User: The target is the Co-chaperone DjlA N-terminal domain-containing protein from Hyphomicrobiales.

Target sequence: MSLWTKLVNFVEGVDEETQLKDLHEEELRIASAALLINAGSIDGNFDPNEKHKVKALLQRRFDLSSDELKRLFQDASAEERDAVDLYRFTKVLCRELDQDGRKRIVEMLWEVVMADGVVDEFESNLVWRVAELIGVSTRDRVILRKMVEARLAN

Starting binder: PPSERRREYSAFFLITEAILAVKRAASGGKDYIRRAIEVLEEVEEYPSYREDARELIEALRRKLAQ

The two are predicted to dock like this:
Amino acid sequence: MSLWTKLVNFVEGVDEETQLKDLHEEELRIASAALLINAGSIDGNFDPNEKHKVKALLQRRFDLSSDELKRLFQDASAEERDAVDLYRFTKVLCRELDQDGRKRIVEMLWEVVMADGVVDEFESNLVWRVAELIGVSTRDRVILRKMVEARLAN
Amino acid sequence: PPSERRREYSAFFLITEAILAVKRAASGGKDYIRRAIEVLEEVEEYPSYREDARELIEALRRKLAQ
Repeated sequence: MSLWTKLVNFVEGVDEETQLKDLHEEELRIASAALLINAGSIDGNFDPNEKHKVKALLQRRFDLSSDELKRLFQDASAEERDAVDLYRFTKVLCRELDQDGRKRIVEMLWEVVMADGVVDEFESNLVWRVAELIGVSTRDRVILRKMVEARLAN
Repeated sequence: PPSERRREYSAFFLITEAILAVKRAASGGKDYIRRAIEVLEEVEEYPSYREDARELIEALRRKLAQ
């Protein structure tokens, strides 16, 4: 079921309690994807290999169809985008999400980068950079990483 | 041109704001419904999301008319 179908169903009152939980997770998924795609704006452009890695992670972990991913990367891969837009977005997240919501984003990012069992330095730095932008403490970043590592060890 | 690409990039951030506004509309009454419509009208200006935004605006307008 697409995000837009879930939003329409939520508005029309179909299974409100179930849709509310699903909608919260979709909100965090999209925010996570947006942050990953635009993290290159902070440090410069992603190289082609890094773009492929992020695209594959988003497709696998966030259950995005090839068409959704293509649209998302076409819109976000206009490499002249303003870093100010990313900064404004992180301010919106800090204003609209409570600390638990922001921590859930960091947890999702750790889940994405650990999906293959090995986290490289680029991926680790990406999670740390995003966590800094959305106001998640260094202590919580470490705790959330350990929680995800323990979950995946089972 | 860069300005057109920048507008499409910004649509992704507006979509996230629209999701938040729609969630608030469930508990906040008609003012939050109107706010969600306003955000989605900005999303509608982006070709990649235009049809999706229109469908959601129509659903919100139906709810507003109740």

Reply: The structures here are computed, not measured, so every effect on binding is a prediction too.

User: The first trial swaps F to S at position 13 and L to F at position 20, both in the binder's second helix. What happens?

Reply: The predicted effect is positive, and this becomes the current lead. S13 gives up the old ring's packing on target A34, D85 and L86 but keeps F89. F20 retains target E27 and E96 and adds V92, L93 and L97. That wider hydrophobic contact may help, though neither swap is tested alone.

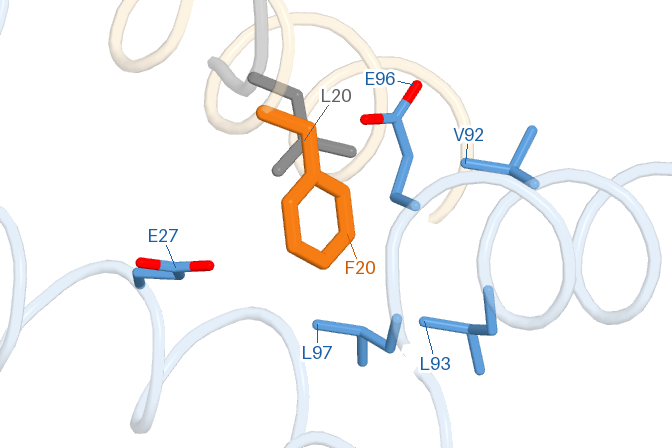
L to F at position 20 near target E27, V92, L93, E96 and L97, with the old side chain gray, the new one orange and target residues blue. Each close-up shows one of several predicted models, with close polar atoms joined by dashes; the text goes by what most predictions agree on, which may be fewer bonds.

User: What about T to L at position 16, E to Q at 17 and K to F at 63?

Reply: The predicted effect is strongly negative, with no reliable binding mode. In the current lead, T16 touches target A31 and F89, E17 forms a salt bridge with target R88, and K63, in the fourth helix, hydrogen-bonds to target V11's backbone. Losing those polar interactions could matter.

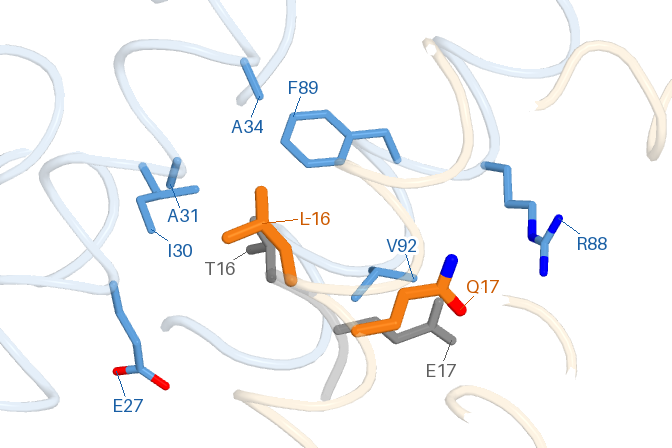
T to L at 16 and E to Q at 17, near target A31, R88, F89 and V92.

User: And R to K at position 5, in the first helix?

Reply: The predicted effect is neutral, so the current lead stays. R5 has no consistent target contact, and lysine keeps the charge while only grazing target D75.

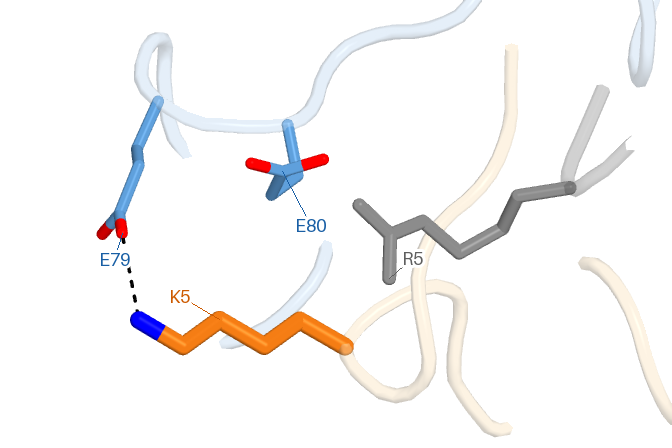
R to K at 5 near target E79 and E80, with the old binder overlaid on the new pose.

User: How do F to V at position 12 and A to G at 26 fare?

Reply: Their predicted effect is positive, and both are kept. In the second helix, F12 lies against target A33, A34, I37, L64 and L72, whereas V12 retains just A34. G26 loosens the contact with target F10. The reduced packing does not explain the gain.

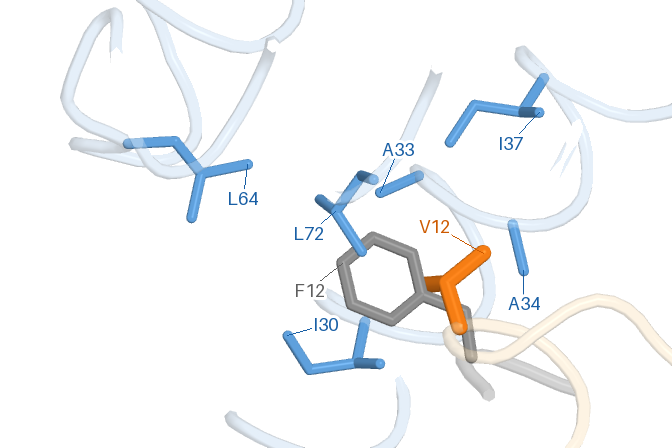
F to V at 12 among target A33, A34, I37, L64 and L72.

User: Next is S to V at loop position 10, with S to K at 13.

Reply: This has a large negative predicted effect, and the complex cannot be modelled confidently. Beforehand, S10 brushes target A76 and S13 rests on target F89. Both hydroxyls disappear, and a long, charged lysine may fit poorly beside that ring.

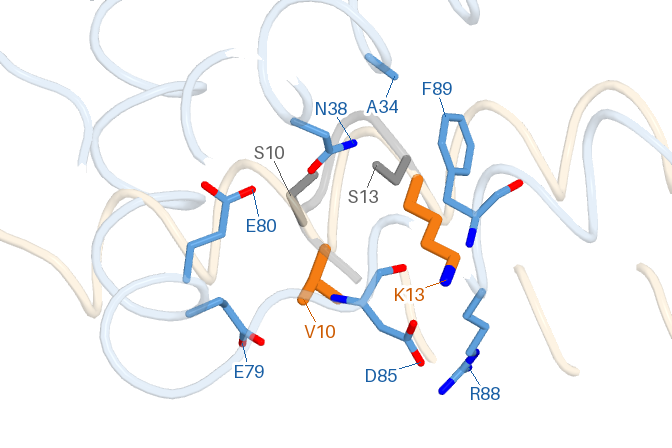
S to K at 13 and S to V at 10, overlaid on the earlier pose near target D85, R88 and F89.

User: What of E to Y at position 8 and K to Y at 23?

Reply: The predicted effect is sharply negative, again without a dependable pose. Replacing E8 removes a like charge near target E79, but replacing K23 removes a salt bridge to target E27, a plausible cost.

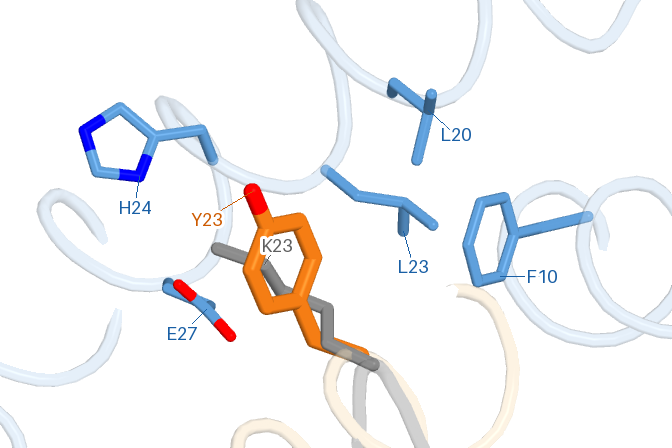
K to Y at 23 near target L23, H24 and E27.

User: Suppose the only swap is L to K at position 60.

Reply: Alone, it has a strongly negative predicted effect and leaves the placement uncertain. L60, in the fourth helix, packs against target V11, and a charge probably suits that hydrophobic spot badly.

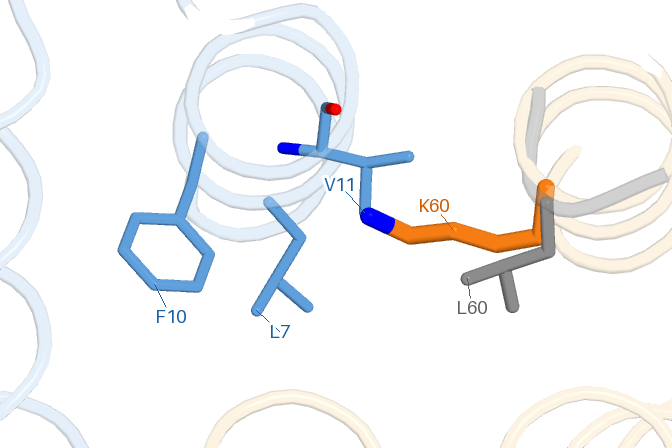
L to K at 60, overlaid on the earlier pose near target L7, F10 and V11.

User: And E to G at position 8 by itself?

Reply: The predicted effect is positive, giving a new current lead. E8 sits near the equally negative target E79, while G8 has no regular contact, so relief of repulsion is a likely reason. Elsewhere, binder E17 pairs with target R88 and binder I19 meets target L7.

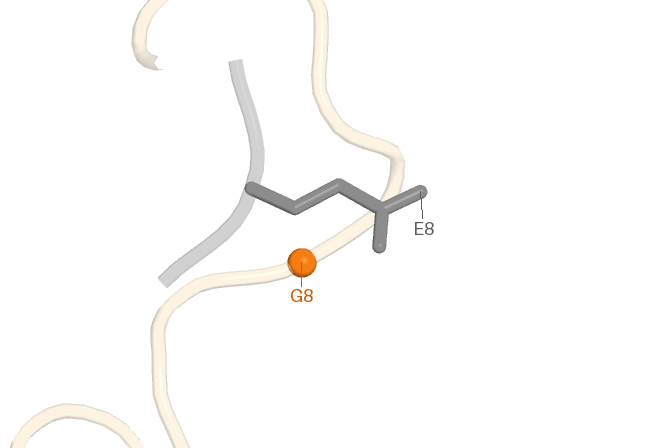
E to G at 8, with the old binder overlaid on the new pose and no target residue close enough to draw.

User: The next trial combines T to L at position 16, L to A at 40 and S to R at 48.

Reply: Here the predicted effect is strongly positive, and all three carry forward. Where T16 touches only target R88, L16 packs on E27, I30, R88 and F89, plausibly filling a partly hydrophobic patch. In the third helix, A40 releases target W4 while binder V43 picks it up. Loop residue R48 just reaches target Q74, where serine had no steady partner. Credit is shared, and L16's earlier appearance with Q17 and F63 shows that it guarantees nothing.

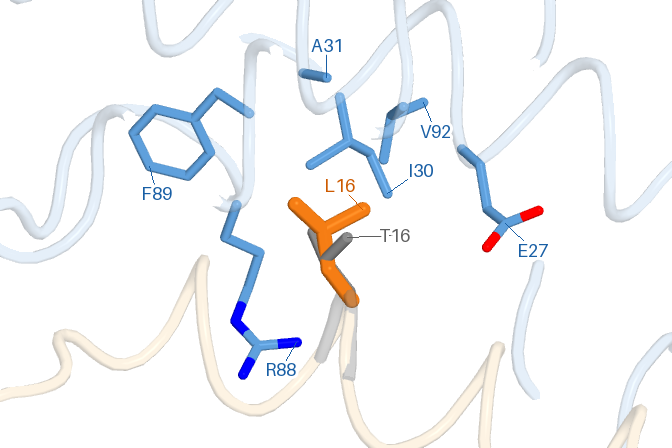
T to L at 16 among target E27, I30, R88 and F89.

User: What follows from E to L at position 17 and D to E at 52?

Reply: A large negative predicted effect, with no trustworthy pose. Leucine cannot replace E17's salt bridge to target R88, and lengthening D52 may disturb its fit against target W4 in the binder's fourth helix.

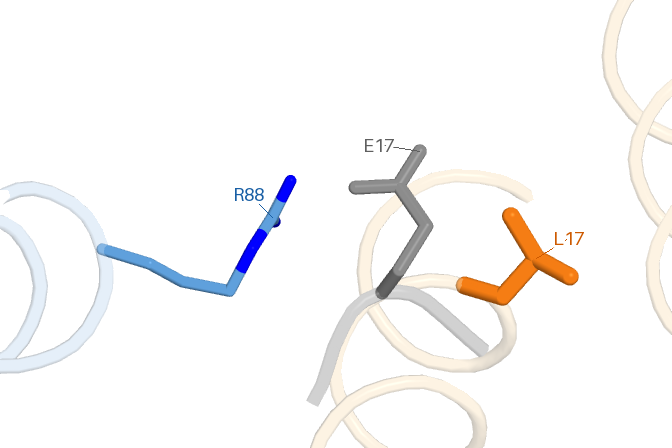
E to L at 17, overlaid on the earlier pose beside target R88.

User: How about Y to E at position 9, L to R at 16 and F to E at 20?

Reply: The predicted effect is heavily negative. E9 turns a glancing loop contact into a salt bridge with target R88. However, R16 loses target E27 and I30 and puts positive charge beside R88, while E20 replaces a light touch on target E27 with a like charge. Repulsion probably outweighs the new pairing.

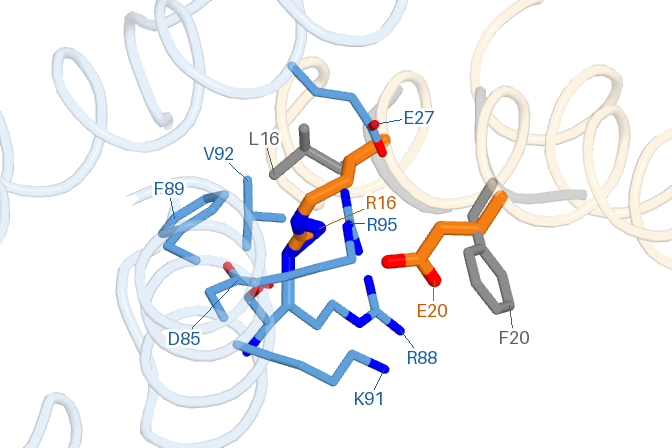
L to R at 16 and F to E at 20, near target E27, R88 and F89.

User: Now take S to F at position 13 and D to N at 52.

Reply: Their predicted effect is strongly negative. Restoring F13 trades serine's hydrogen bond with target D85 for packing on R88. N52 still touches target W4, so the lost bond is the more visible suspect, although the change of charge could contribute.

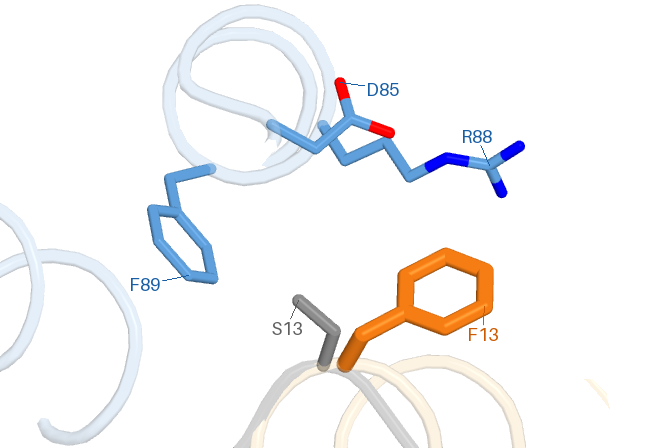
S to F at 13 near target D85, R88 and F89.

User: And Y to F at position 9 with R to N at 48?

Reply: The predicted effect is negative by a wide margin. Position 9 still only skims target D85. N48 exchanges a faint contact with target Q74 for packing and a backbone hydrogen bond at R71, while binder V12 loses target F89 and binder I19 loses target L23. These mixed changes give no clear cause.

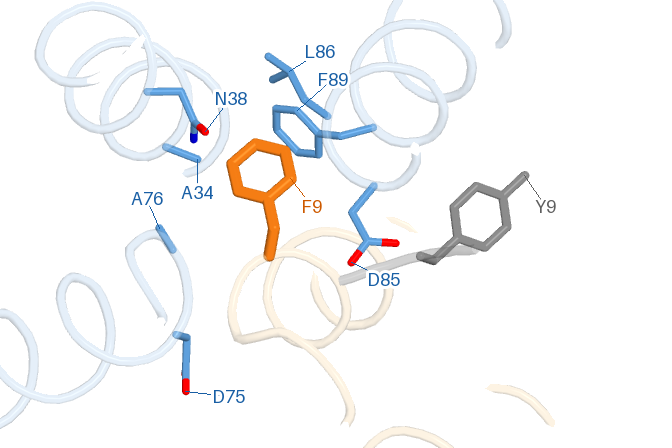
Y to F at 9 near target D85, L86 and F89, with the old binder overlaid on the new pose.

User: What do V to I at position 12 and V to I at 43 do?

Reply: They have a large negative predicted effect. I12 keeps target A76 and gains I30, A34, L72 and D75, but leaves F89. I43 touches target W4 as valine does. Extra bulk may shift how the binder sits, despite the added packing.

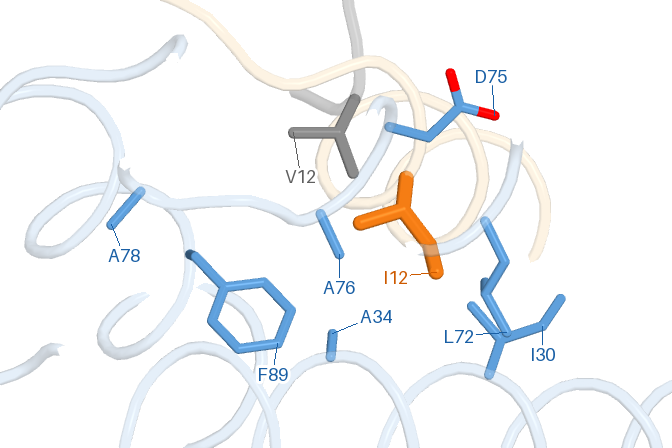
V to I at 12 among target I30, A34, L72, A76 and F89.

User: Consider Y to F at position 9 with I to L at 15.

Reply: The predicted effect is neutral, and neither is adopted. F9 stays peripheral, while L15, in the second helix, keeps target W4 and adds L3 and D75. With F9 tolerated here, suspicion in its earlier trial falls on N48.

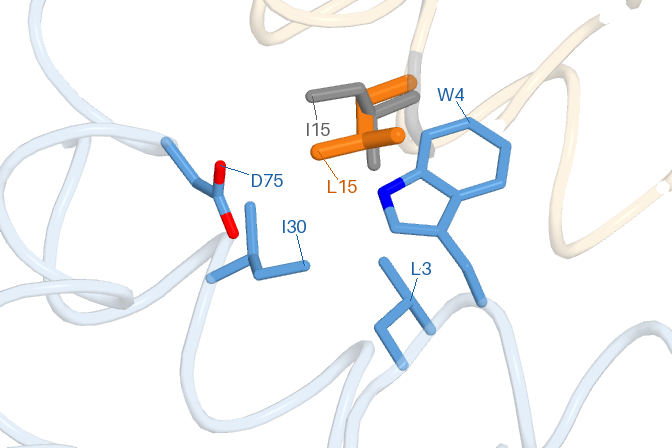
I to L at 15 near target L3, W4 and D75.

User: What about G to P at position 8 and L to I at 16?

Reply: The predicted effect is negative. Like glycine, P8 hardly meets the target, but it may strain the first helix. I16 keeps target I30, R88 and F89 while exchanging E27 for A31, so its different branching could also matter.

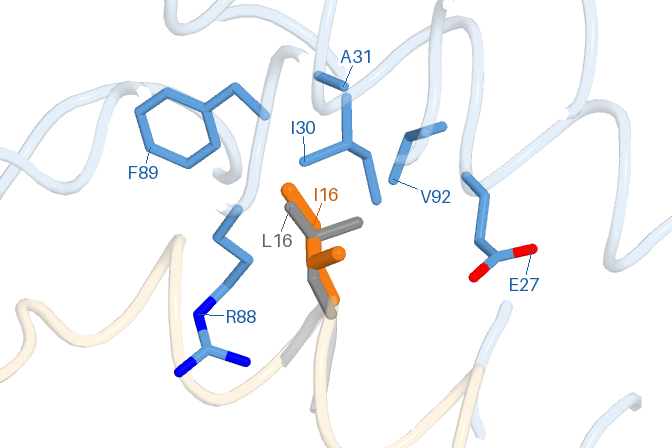
L to I at 16 near target E27, I30, A31 and F89.

User: And K to N at position 23 with A to V at 59?

Reply: Together they have a strongly negative predicted effect. K23 packs on target L20 and L23, hydrogen-bonds to H24 and pairs with E27, despite lying near R95. The shorter, uncharged N23 makes only faint contacts. In the fourth helix, V59 extends alanine's contact with target V11 to V8 and E12, which may be crowding rather than compensation.

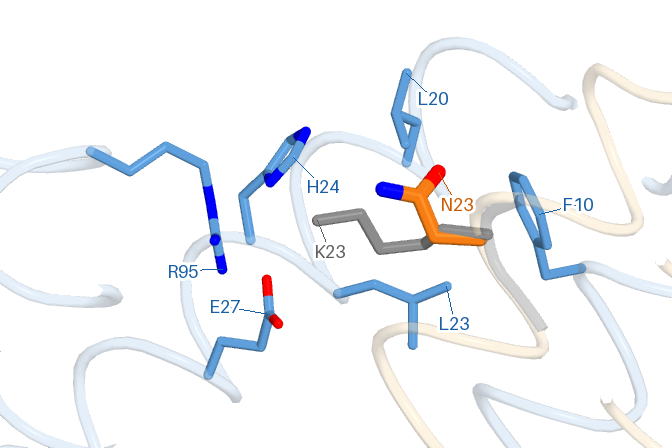
K to N at 23 near target L20, L23, H24 and E27.

User: How do I to F at position 15, Y to W at 49 and L to M at 56 turn out?

Reply: The predicted effect is severely negative, and no convincing pose emerges. All three original residues pack on target W4. Loop residue Y49 also hydrogen-bonds to target D75, and L56, in the fourth helix, touches target L7 and V8. Larger rings may overcrowd this cluster.

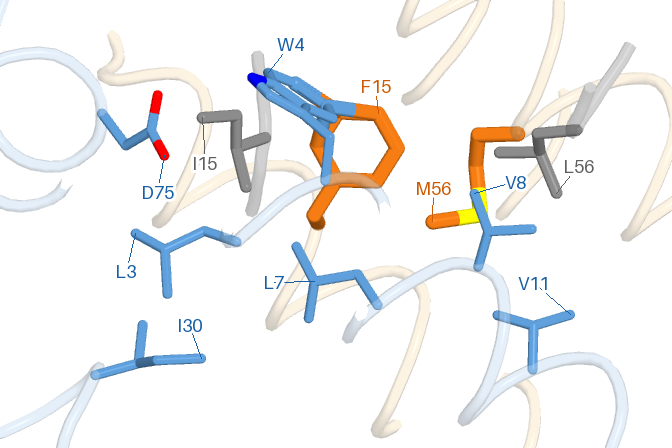
L to M at 56 and I to F at 15, near target W4, L7 and V8.

User: What about Y to F at position 9 with A to P at 11?

Reply: The predicted effect is neutral, leaving the current lead in place. F9 merely brushes target R88, and position 11, at the start of the second helix, stays off the target with either residue.

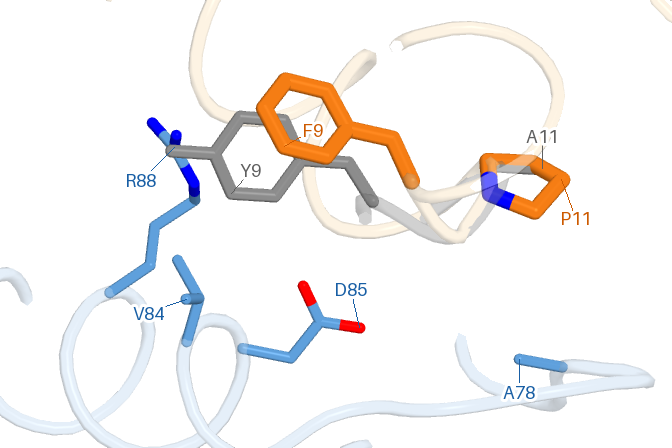
Y to F at 9 and A to P at 11, near target V84, D85 and R88.

User: Which design is best overall?

Reply: The one from the ninth trial, carrying G8, V12, S13, L16, F20, G26, A40 and R48. Its modelled interface is confident, and its predicted advantage over the start is large.

Final binder: PPSERRRGYSAVSLILEAIFAVKRAGSGGKDYIRRAIEVAEEVEEYPRYREDARELIEALRRKLAQ

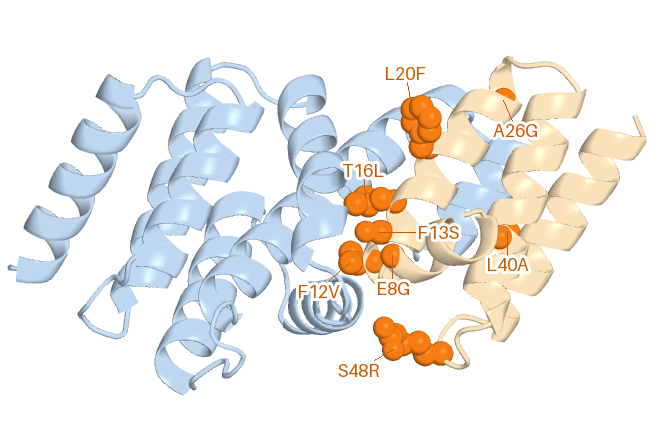
The final complex, with the target pale blue, the binder pale orange and changed side chains as orange spheres.

User: What does this target want from a binder?

Reply: The predictions favor closely fitted hydrophobic packing on the target's N-terminal helix. Binder I15, V43, Y49, D52 and L56 surround target W4, binder I19 and V22 cover target L7, and binder A59, L60 and K63 meet target V11. Around target F89, they favor a small valine at binder position 12 and leucine at 16.

The favored polar partners are binder S10 and S13 for target D85, binder E17 for target R88, binder K23 for target H24 and E27, and binder Y49 for target D75. Binder positions 5, 9, 11 and 15 tolerate some change.

The predictions argue against lysine at binder position 60 and glutamate at 8. Less certainly, since those swaps come in combinations, they also disfavor extra bulk at 12 and 13, like charges facing target E27 or R88, and giving up the salt bridges at 17 and 23.